Nanobody designs against the TRAM domain of RimO

The target was the TRAM domain of the ribosomal protein uS12 methylthiotransferase RimO from Bradyrhizobium sp.

Target sequence: KRKVGTRQQIIIDEVGPTVAKGRSKADAPEIDGAVYLSSRRPLRAGEIVTAKIERADEYDLHGTVAG

Starting nanobody, numbered sequentially along the chain: EVQLVESGGGLVQAGDSLRLSCTASGRLSDIFAVAWFRQAPGKEREFVSVIKRLGGRTDYADSVRGRFSISADSAKNTVYLQMNSLKPEDTAVYYCAVSYDHLIYSVRDESEYEHWGQGTQVTVSS

The predicted pose of the binder on its target:
Amino acid sequence: KRKVGTRQQIIIDEVGPTVAKGRSKADAPEIDGAVYLSSRRPLRAGEIVTAKIERADEYDLHGTVAG
Amino acid sequence: EVQLVESGGGLVQAGDSLRLSCTASGRLSDIFAVAWFRQAPGKEREFVSVIKRLGGRTDYADSVRGRFSISADSAKNTVYLQMNSLKPEDTAVYYCAVSYDHLIYSVRDESEYEHWGQGTQVTVSS
Repeated sequence: KRKVGTRQQIIIDEVGPTVAKGRSKADAPEIDGAVYLSSRRPLRAGEIVTAKIERADEYDLHGTVAG
Repeated sequence: EVQLVESGGGLVQAGDSLRLSCTASGRLSDIFAVAWFRQAPGKEREFVSVIKRLGGRTDYADSVRGRFSISADSAKNTVYLQMNSLKPEDTAVYYCAVSYDHLIYSVRDESEYEHWGQGTQVTVSS
């Protein structure tokens, strides 16, 4: 259930000032948790990025954009 | 620097409602999550509720689920805690707290929150 330490392709849903929210690109039915990412570069909604998953809280995954 | 001011506390009777406000000023754009904690006399501070700024996920302690509701008004930089059906055991000082760090292990753990308000007293008499 925990994906910490993996790299995942994440579709960006919403971009905030310092953090973006997305979901895993994997072919899964409705996914309950979100993925929160920081990035050194600006991101856009709809973009697909590779991210390193670094932490998981009770509901969501957290990481950084690779690259 | 962020400043957090809680308001809305007071003395009420069991069954009443109160709405607490946590108004933030200063550096606001980086806030990841806003939480409410409370501390009754002689007890450890405990988690009450949280809202993540991006995406709006909320969570509640079991003791308040169904009675309390957390919400945000980003235009006013304010997070609210609506407290309904209050009980004497809800008596406590209520604190709001913010986390800037999105790499957290638990939204319920007070150690994840970097900035805290001064607290507002809520007293519920029977």

All structures and binding effects described here were predicted by computation, not measured.

The first design combined Asp59→Tyr in CDR2 with Ile104→Pro in CDR3. The starting nanobody could not be placed reliably on the target, so neither old residue had known contacts. The design was a far better predicted binder and became the baseline. Binder Tyr59 lay against the target's own Tyr59 and Asp60, hydrogen-bonding to the latter, and Pro104 rested on target His62. Removing a negative charge beside an acidic loop may have helped, as may stiffening CDR3, but the two were not tested separately.

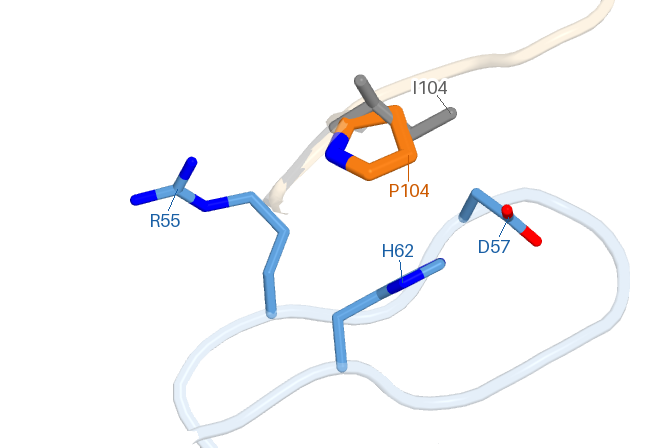
Ile104→Pro near target Arg55, Asp57 and His62, with the old side chain gray, the new one orange and the target's residues blue. Throughout, dashed lines are the polar contacts of just the one model drawn; the description keeps to bonds found in a majority of the models.

Next came Lys52→Leu and Leu54→Trp in CDR2, with Tyr105→Lys in CDR3. Lys52 had touched target Tyr36 and formed salt bridges with target Asp57 and Asp60. Leu54 had nestled among target residues from Glu14 to Lys21, and Tyr105 had lain on target Arg55. This design ranked far worse and had no reliable placement. Lost salt bridges, an oversized tryptophan and repulsion from Arg55 were all plausible causes.

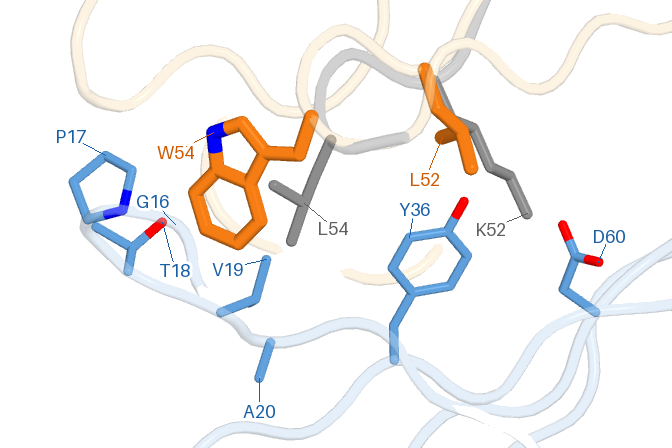
Leu54→Trp and Lys52→Leu, laid onto the baseline's pose near target Val19, Ala20, Tyr36 and Asp60.

Tyr59→Lys was paired with Arg108→Gly in CDR3. Binder Tyr59 had contacted target Tyr59 and Asp60, while Arg108 had touched and hydrogen-bonded to target Glu58 and Tyr59. The result was a far poorer predicted binder with no dependable pose. Lysine's charge suited the acidic loop in principle, but probably could not make up for losing both the ring and the arginine.

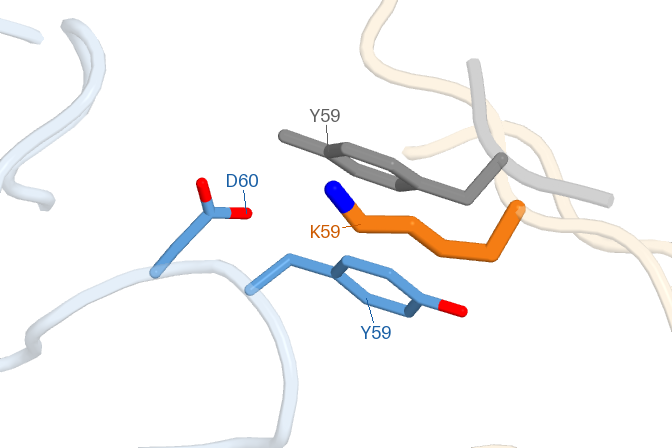
Tyr59→Lys beside target Tyr59 and Asp60.

Another design carried Gly55→Arg in CDR2, Leu103→Val in CDR3 and Arg108→Ile. Gly55 had only grazed target Glu14 and Lys21. Leu103 had touched target His62 and made a backbone hydrogen bond to target Arg55, and Arg108 had held the target's Glu58 and Tyr59. It ranked far worse, and its position on the target was uncertain. Arginine may have been too bulky for the glycine's place, and isoleucine offered no side-chain hydrogen bond.

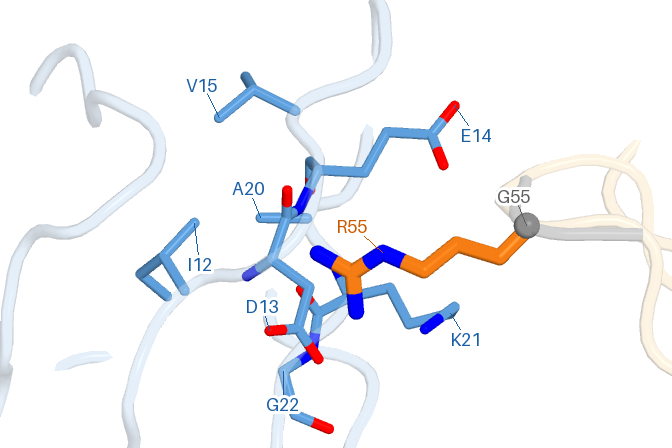
Gly55→Arg, laid onto the baseline's pose near target Glu14, Val15 and Lys21.

Tyr59→His, Tyr105→Arg and Val107→Gly were tried together. The binder's Tyr59 and Tyr105 had rested on the target's Tyr59 and Arg55, respectively. Val107, in CDR3, had lain against target Asp57 and Tyr59, with a backbone hydrogen bond to target Glu58. Predicted binding was far poorer, and no clear pose emerged. Glycine probably gave up packing and loosened the loop, while the new arginine would have faced a like charge.

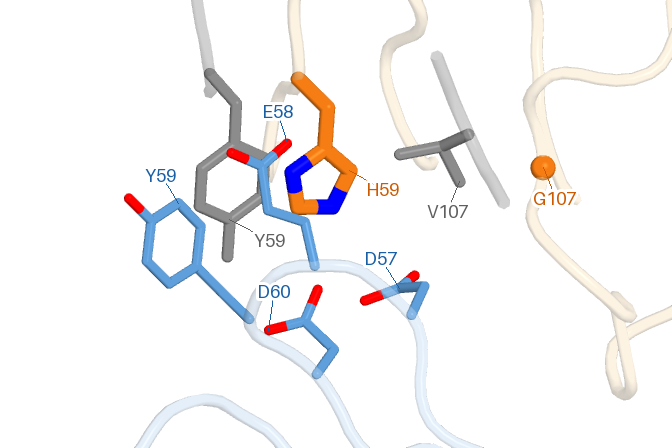
Tyr59→His and Val107→Gly along the target loop from Asp57 to Asp60.

Gly55→Leu was then made alone, at the residue that had brushed target Glu14 and Lys21. The design ranked far worse and could not be placed reliably. So light a contact did not explain this. The position may have lacked room for a side chain, or needed a backbone turn that glycine makes most easily.

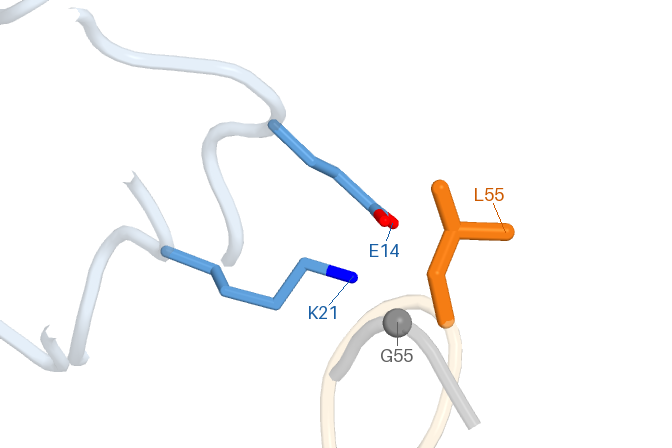
Gly55→Leu beside target Glu14 and Lys21.

Pro104→Gly and Ser106→Asp both altered CDR3, where the proline had touched target His62 and the serine had hydrogen-bonded to target Glu58. The pair gave a far poorer predicted binder without a settled pose. Glycine likely made the loop floppier, and aspartate would have put a negative charge next to Glu58.

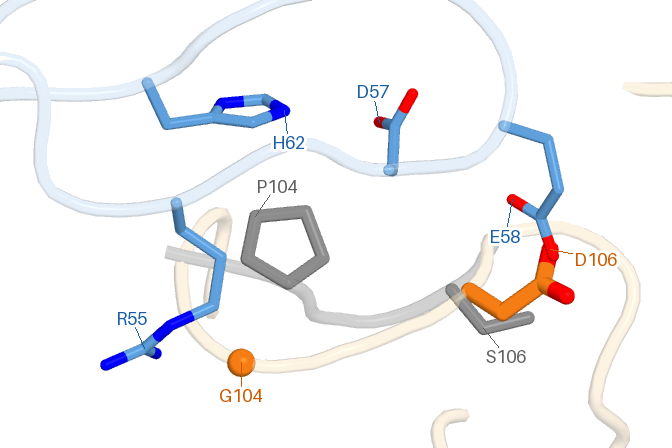
Pro104→Gly and Ser106→Asp, laid onto the baseline's pose near target Arg55, Asp57, Glu58 and His62.

The next replacements were Leu54→Ile, Pro104→His and Arg108→Phe. Leu54 had touched target Glu14, Val15, Gly16, Val19, Ala20 and Lys21, with a backbone hydrogen bond to target Tyr36. Pro104 had met target His62, and Arg108 target Glu58 and Tyr59. The design ranked worse. Ile54 reached only Glu14, Gly16 and Lys21, His104 touched Arg55 instead, and Phe108 kept just its packing on Glu58. Binder Gly55 and His102 found new contacts, but Leu103 lost target His62 and Tyr105 lost target Arg55, suggesting a shifted, less snug fit.

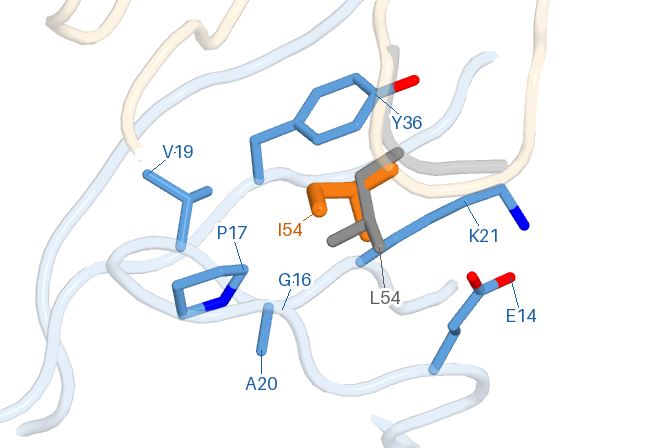
Leu54→Ile near target Glu14, Gly16, Val19, Ala20, Lys21 and Tyr36.

Tyr59→Leu, Ser106→Ala and Arg108→Ser changed residues that had hydrogen-bonded to the target's Asp60, Glu58 and Tyr59, respectively. This was a far poorer predicted binder, with no trustworthy placement. Stripping so much polar contact from a single target loop was the likely cause.

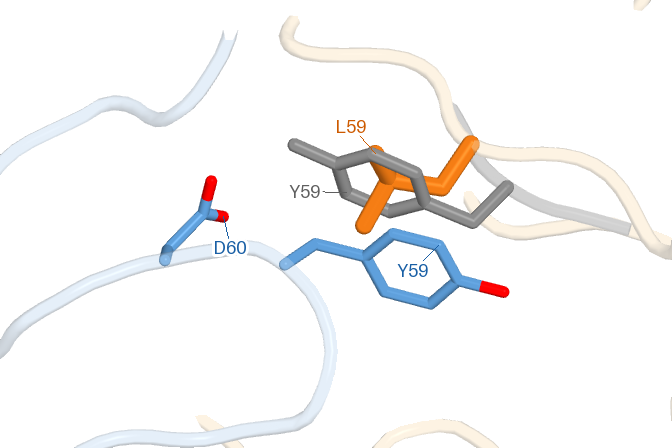
Tyr59→Leu beside target Tyr59 and Asp60.

Arg57→Phe in CDR2 was combined with Pro104→Leu and Ser106→Tyr. Arg57 had touched target Lys21 and Ala34 and formed a salt bridge with target Asp60. Pro104 had sat on target His62, and Ser106 had bonded to target Glu58. The combination ranked far worse and left the pose unresolved. Phenylalanine could pair with no charge, and the larger CDR3 residues may have crowded the interface.

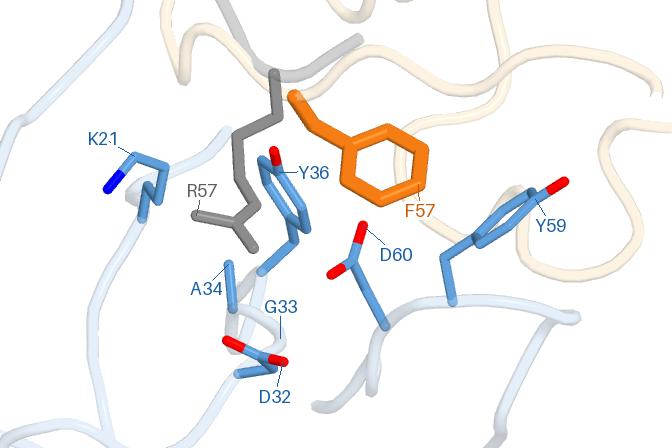
Arg57→Phe, laid onto the baseline's pose near target Lys21, Ala34 and Asp60.

Ser106→Leu, on its own, replaced the hydroxyl that had bonded to target Glu58. Predicted binding was far poorer, with no reliable pose. Since aspartate, alanine and tyrosine had also appeared only in poorer designs, this site seemed to need a small, neutral hydrogen-bond donor.

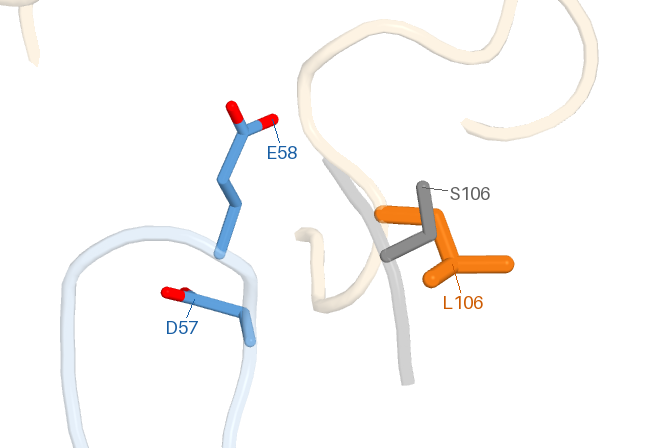
Ser106→Leu beside target Asp57 and Glu58.

One design restored the starting aspartate with Tyr59→Asp and added His102→Tyr and Leu103→Met in CDR3. Binder Tyr59 had bonded to target Asp60, His102 had touched target Thr18 and Val19 and bonded to the threonine, and Leu103 had met target Arg55 and His62. It ranked far worse and had no clear placement. Repulsion between the aspartate and target Asp60 was one plausible reason.

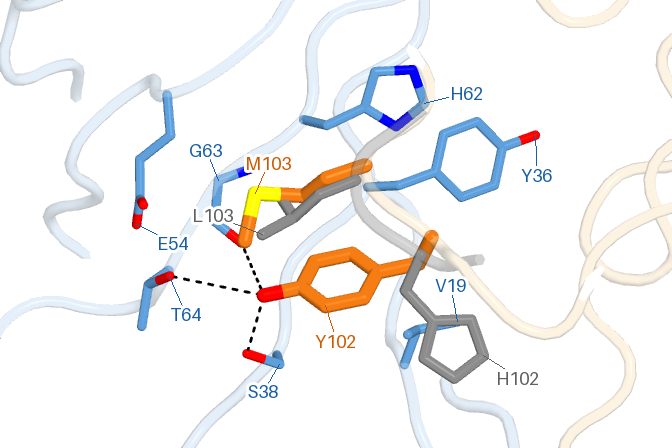
His102→Tyr and Leu103→Met near target Val19, Tyr36, Ser38 and His62.

Ser29→Ala in CDR1 accompanied Leu103→Asn and Val107→Asn. Ser29 had skimmed target Pro17, Leu103 had met target Arg55 and His62, and Val107 had lain along target Asp57 to Tyr59. The design was a poorer predicted binder. Ala29 made no lasting contact, Asn103 stayed with Arg55 but left His62, and Asn107 added hydrogen bonds to Asp57 and Glu58. Elsewhere, binder Leu54, His102 and Arg108 lost packing on target Val15, Thr18 and Tyr59, respectively. The added bonds apparently did not repay the losses.

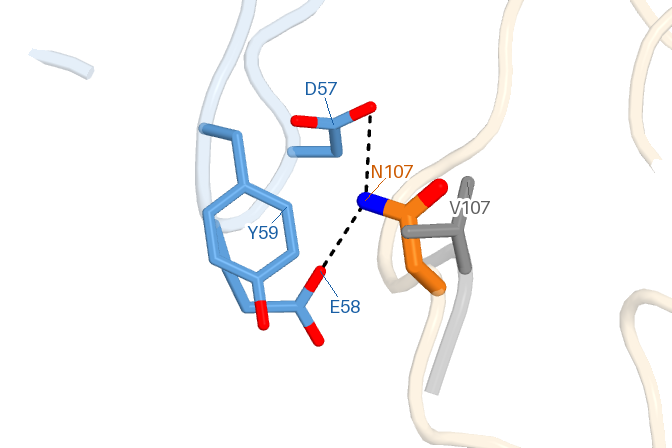
Val107→Asn beside target Asp57, Glu58 and Tyr59.

Tyr59→Asp and His102→Tyr appeared again, now with Pro104→Gly. The old residues had contacted the target's Tyr59 and Asp60, its Thr18 and Val19, and its His62, respectively. This design ranked far worse, without a dependable pose. The two shared replacements became likelier suspects, though neither had been isolated.

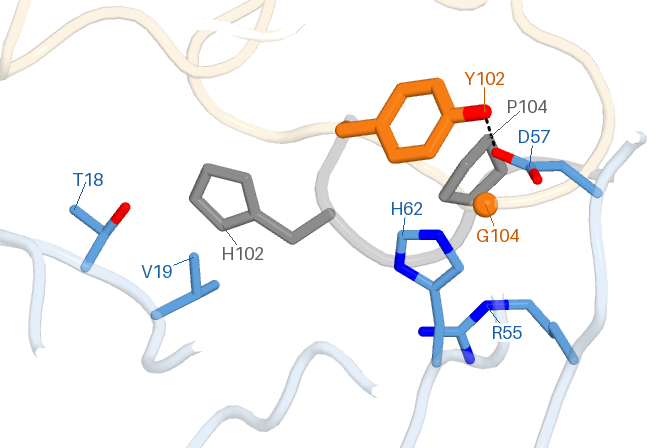
His102→Tyr and Pro104→Gly near target Thr18, Val19 and His62.

Arg53→Ile changed a CDR2 residue that had made no lasting contact with the target. The design was a better predicted binder and became the baseline. Ile53 also stayed clear of the target, and binder His102 lost its packing on target Thr18, so the contacts did not explain the gain. Isoleucine may have steadied the loop between Lys52 and Leu54.

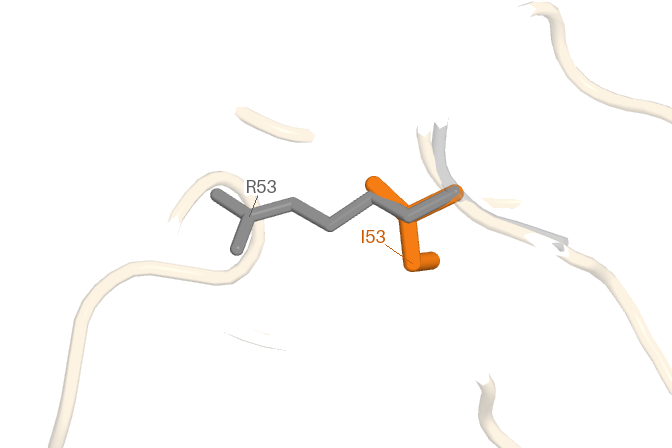
Arg53→Ile, with no target residue close enough to be drawn.

On this baseline, Arg57→Gln, Tyr59→Val and Val107→Asn were combined. Binder Arg57 and Tyr59 had both bonded to target Asp60, and Tyr59 and Val107 had both lain against the target's Tyr59. The design ranked far worse and could not be positioned with confidence. Losing these holds on the same loop together was probably too costly.

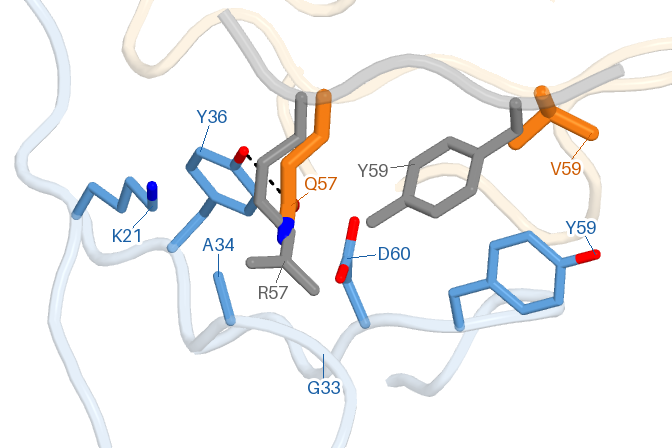
Arg57→Gln and Tyr59→Val near target Lys21, Ala34, Tyr59 and Asp60.

Arg57→Glu was tried with Asp101→Asn and Leu103→Glu in CDR3. Arg57 had paired with target Asp60 while touching target Lys21 and Ala34. Asp101 had no lasting target contact, and Leu103 had touched target Arg55 and His62. The design ranked better, and all three replacements entered the baseline. Glu57 kept its packing and formed a salt bridge with Lys21 instead. Glu103 left His62 but kept the backbone bond to Arg55 and added a salt bridge to it, while Asn101 remained out of contact. Binder His102 regained packing on target Thr18, and Leu54 lost target Val15. Matching each glutamate to a basic neighbor plausibly helped, though no replacement could be credited alone.

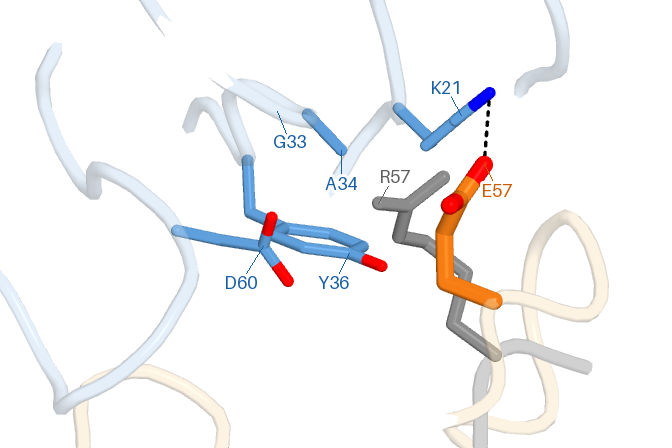
Arg57→Glu near target Lys21, Ala34 and Asp60.

Tyr105→Glu replaced a residue that had both lain on and hydrogen-bonded to target Arg55. Predicted binding was far poorer, and the pose became uncertain. Lysine and arginine here had also belonged to far poorer designs, suggesting that a flat ring against the arginine mattered more than charge of either sign.

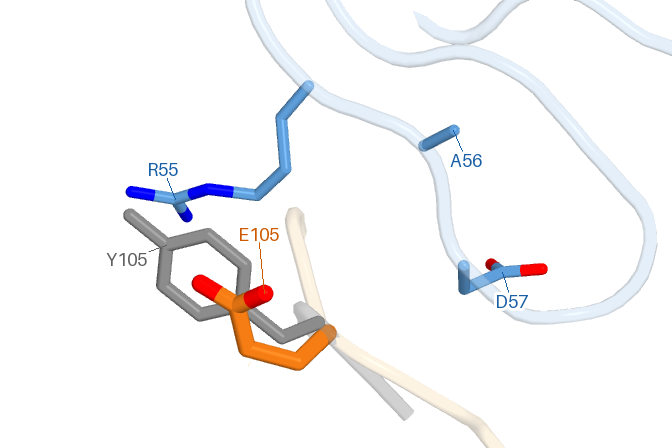
Tyr105→Glu, laid onto the baseline's pose near target Arg55, Ala56 and Asp57.

Phe32→Leu in CDR1 was paired with Leu54→Val. Phe32 had rested against target Tyr36 and His62, and Leu54 against target Glu14, Gly16 and Val19 to Lys21. The design ranked far worse, with no reliable placement. Both smaller side chains probably left gaps.

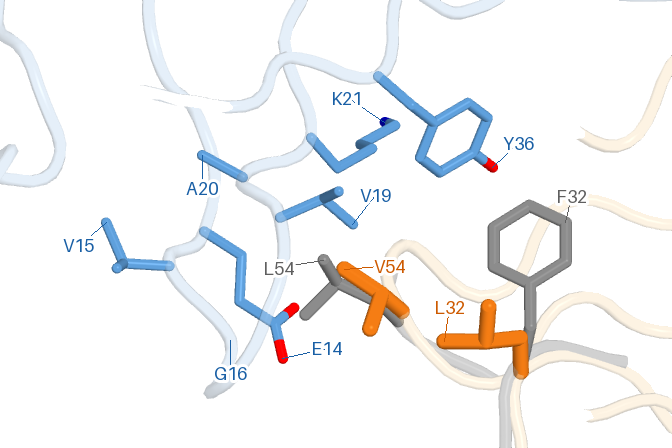
Leu54→Val and Phe32→Leu, laid onto the baseline's pose near target Glu14, Val19, Lys21 and Tyr36.

The best design overall carried Arg53→Ile, Arg57→Glu, Asp59→Tyr, Asp101→Asn, Leu103→Glu and Ile104→Pro. It was a far better predicted binder than the start and had a confidently modelled interface.

Final sequence: EVQLVESGGGLVQAGDSLRLSCTASGRLSDIFAVAWFRQAPGKEREFVSVIKILGGETYYADSVRGRFSISADSAKNTVYLQMNSLKPEDTAVYYCAVSYNHEPYSVRDESEYEHWGQGTQVTVSS

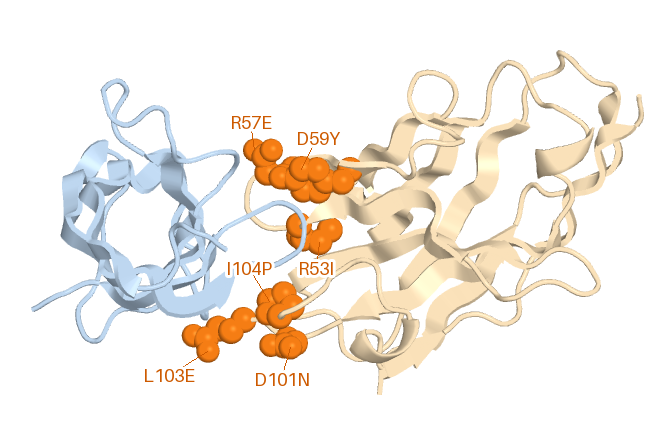
The final complex, with the target pale blue, the binder pale orange and side chains that differ from the start as orange spheres.

The predictions favored a binder that gripped the target's Asp57–Asp60 loop with both CDR2 and CDR3. On the binder, that meant a positive Lys52 for the aspartates, an aromatic hydrogen-bond donor at 59, a small hydroxyl at 106, and Val107 and Arg108 packing on the loop with backbone bonds to target Glu58. The target's basic residues suited acidic partners, with binder Glu57 at Lys21 and Glu103 at Arg55. Shape appeared to matter elsewhere: Leu54 against the target's Glu14–Lys21 stretch, Phe32 on target Tyr36 and His62, Pro104 on target His62, and Tyr105 on target Arg55. Binder Asp30 and His102 covered the target's Pro17–Val19 loop, and isoleucine was preferred to arginine at 53 despite making no lasting contact.

The clearest things to avoid, each shown by a single replacement, were leucine in place of binder Gly55 or Ser106 and glutamate in place of Tyr105. Designs with several replacements also argued, less directly, against changing Leu54, Tyr59, Pro104 or Arg108 and against placing acidic side chains next to the target's acidic loop.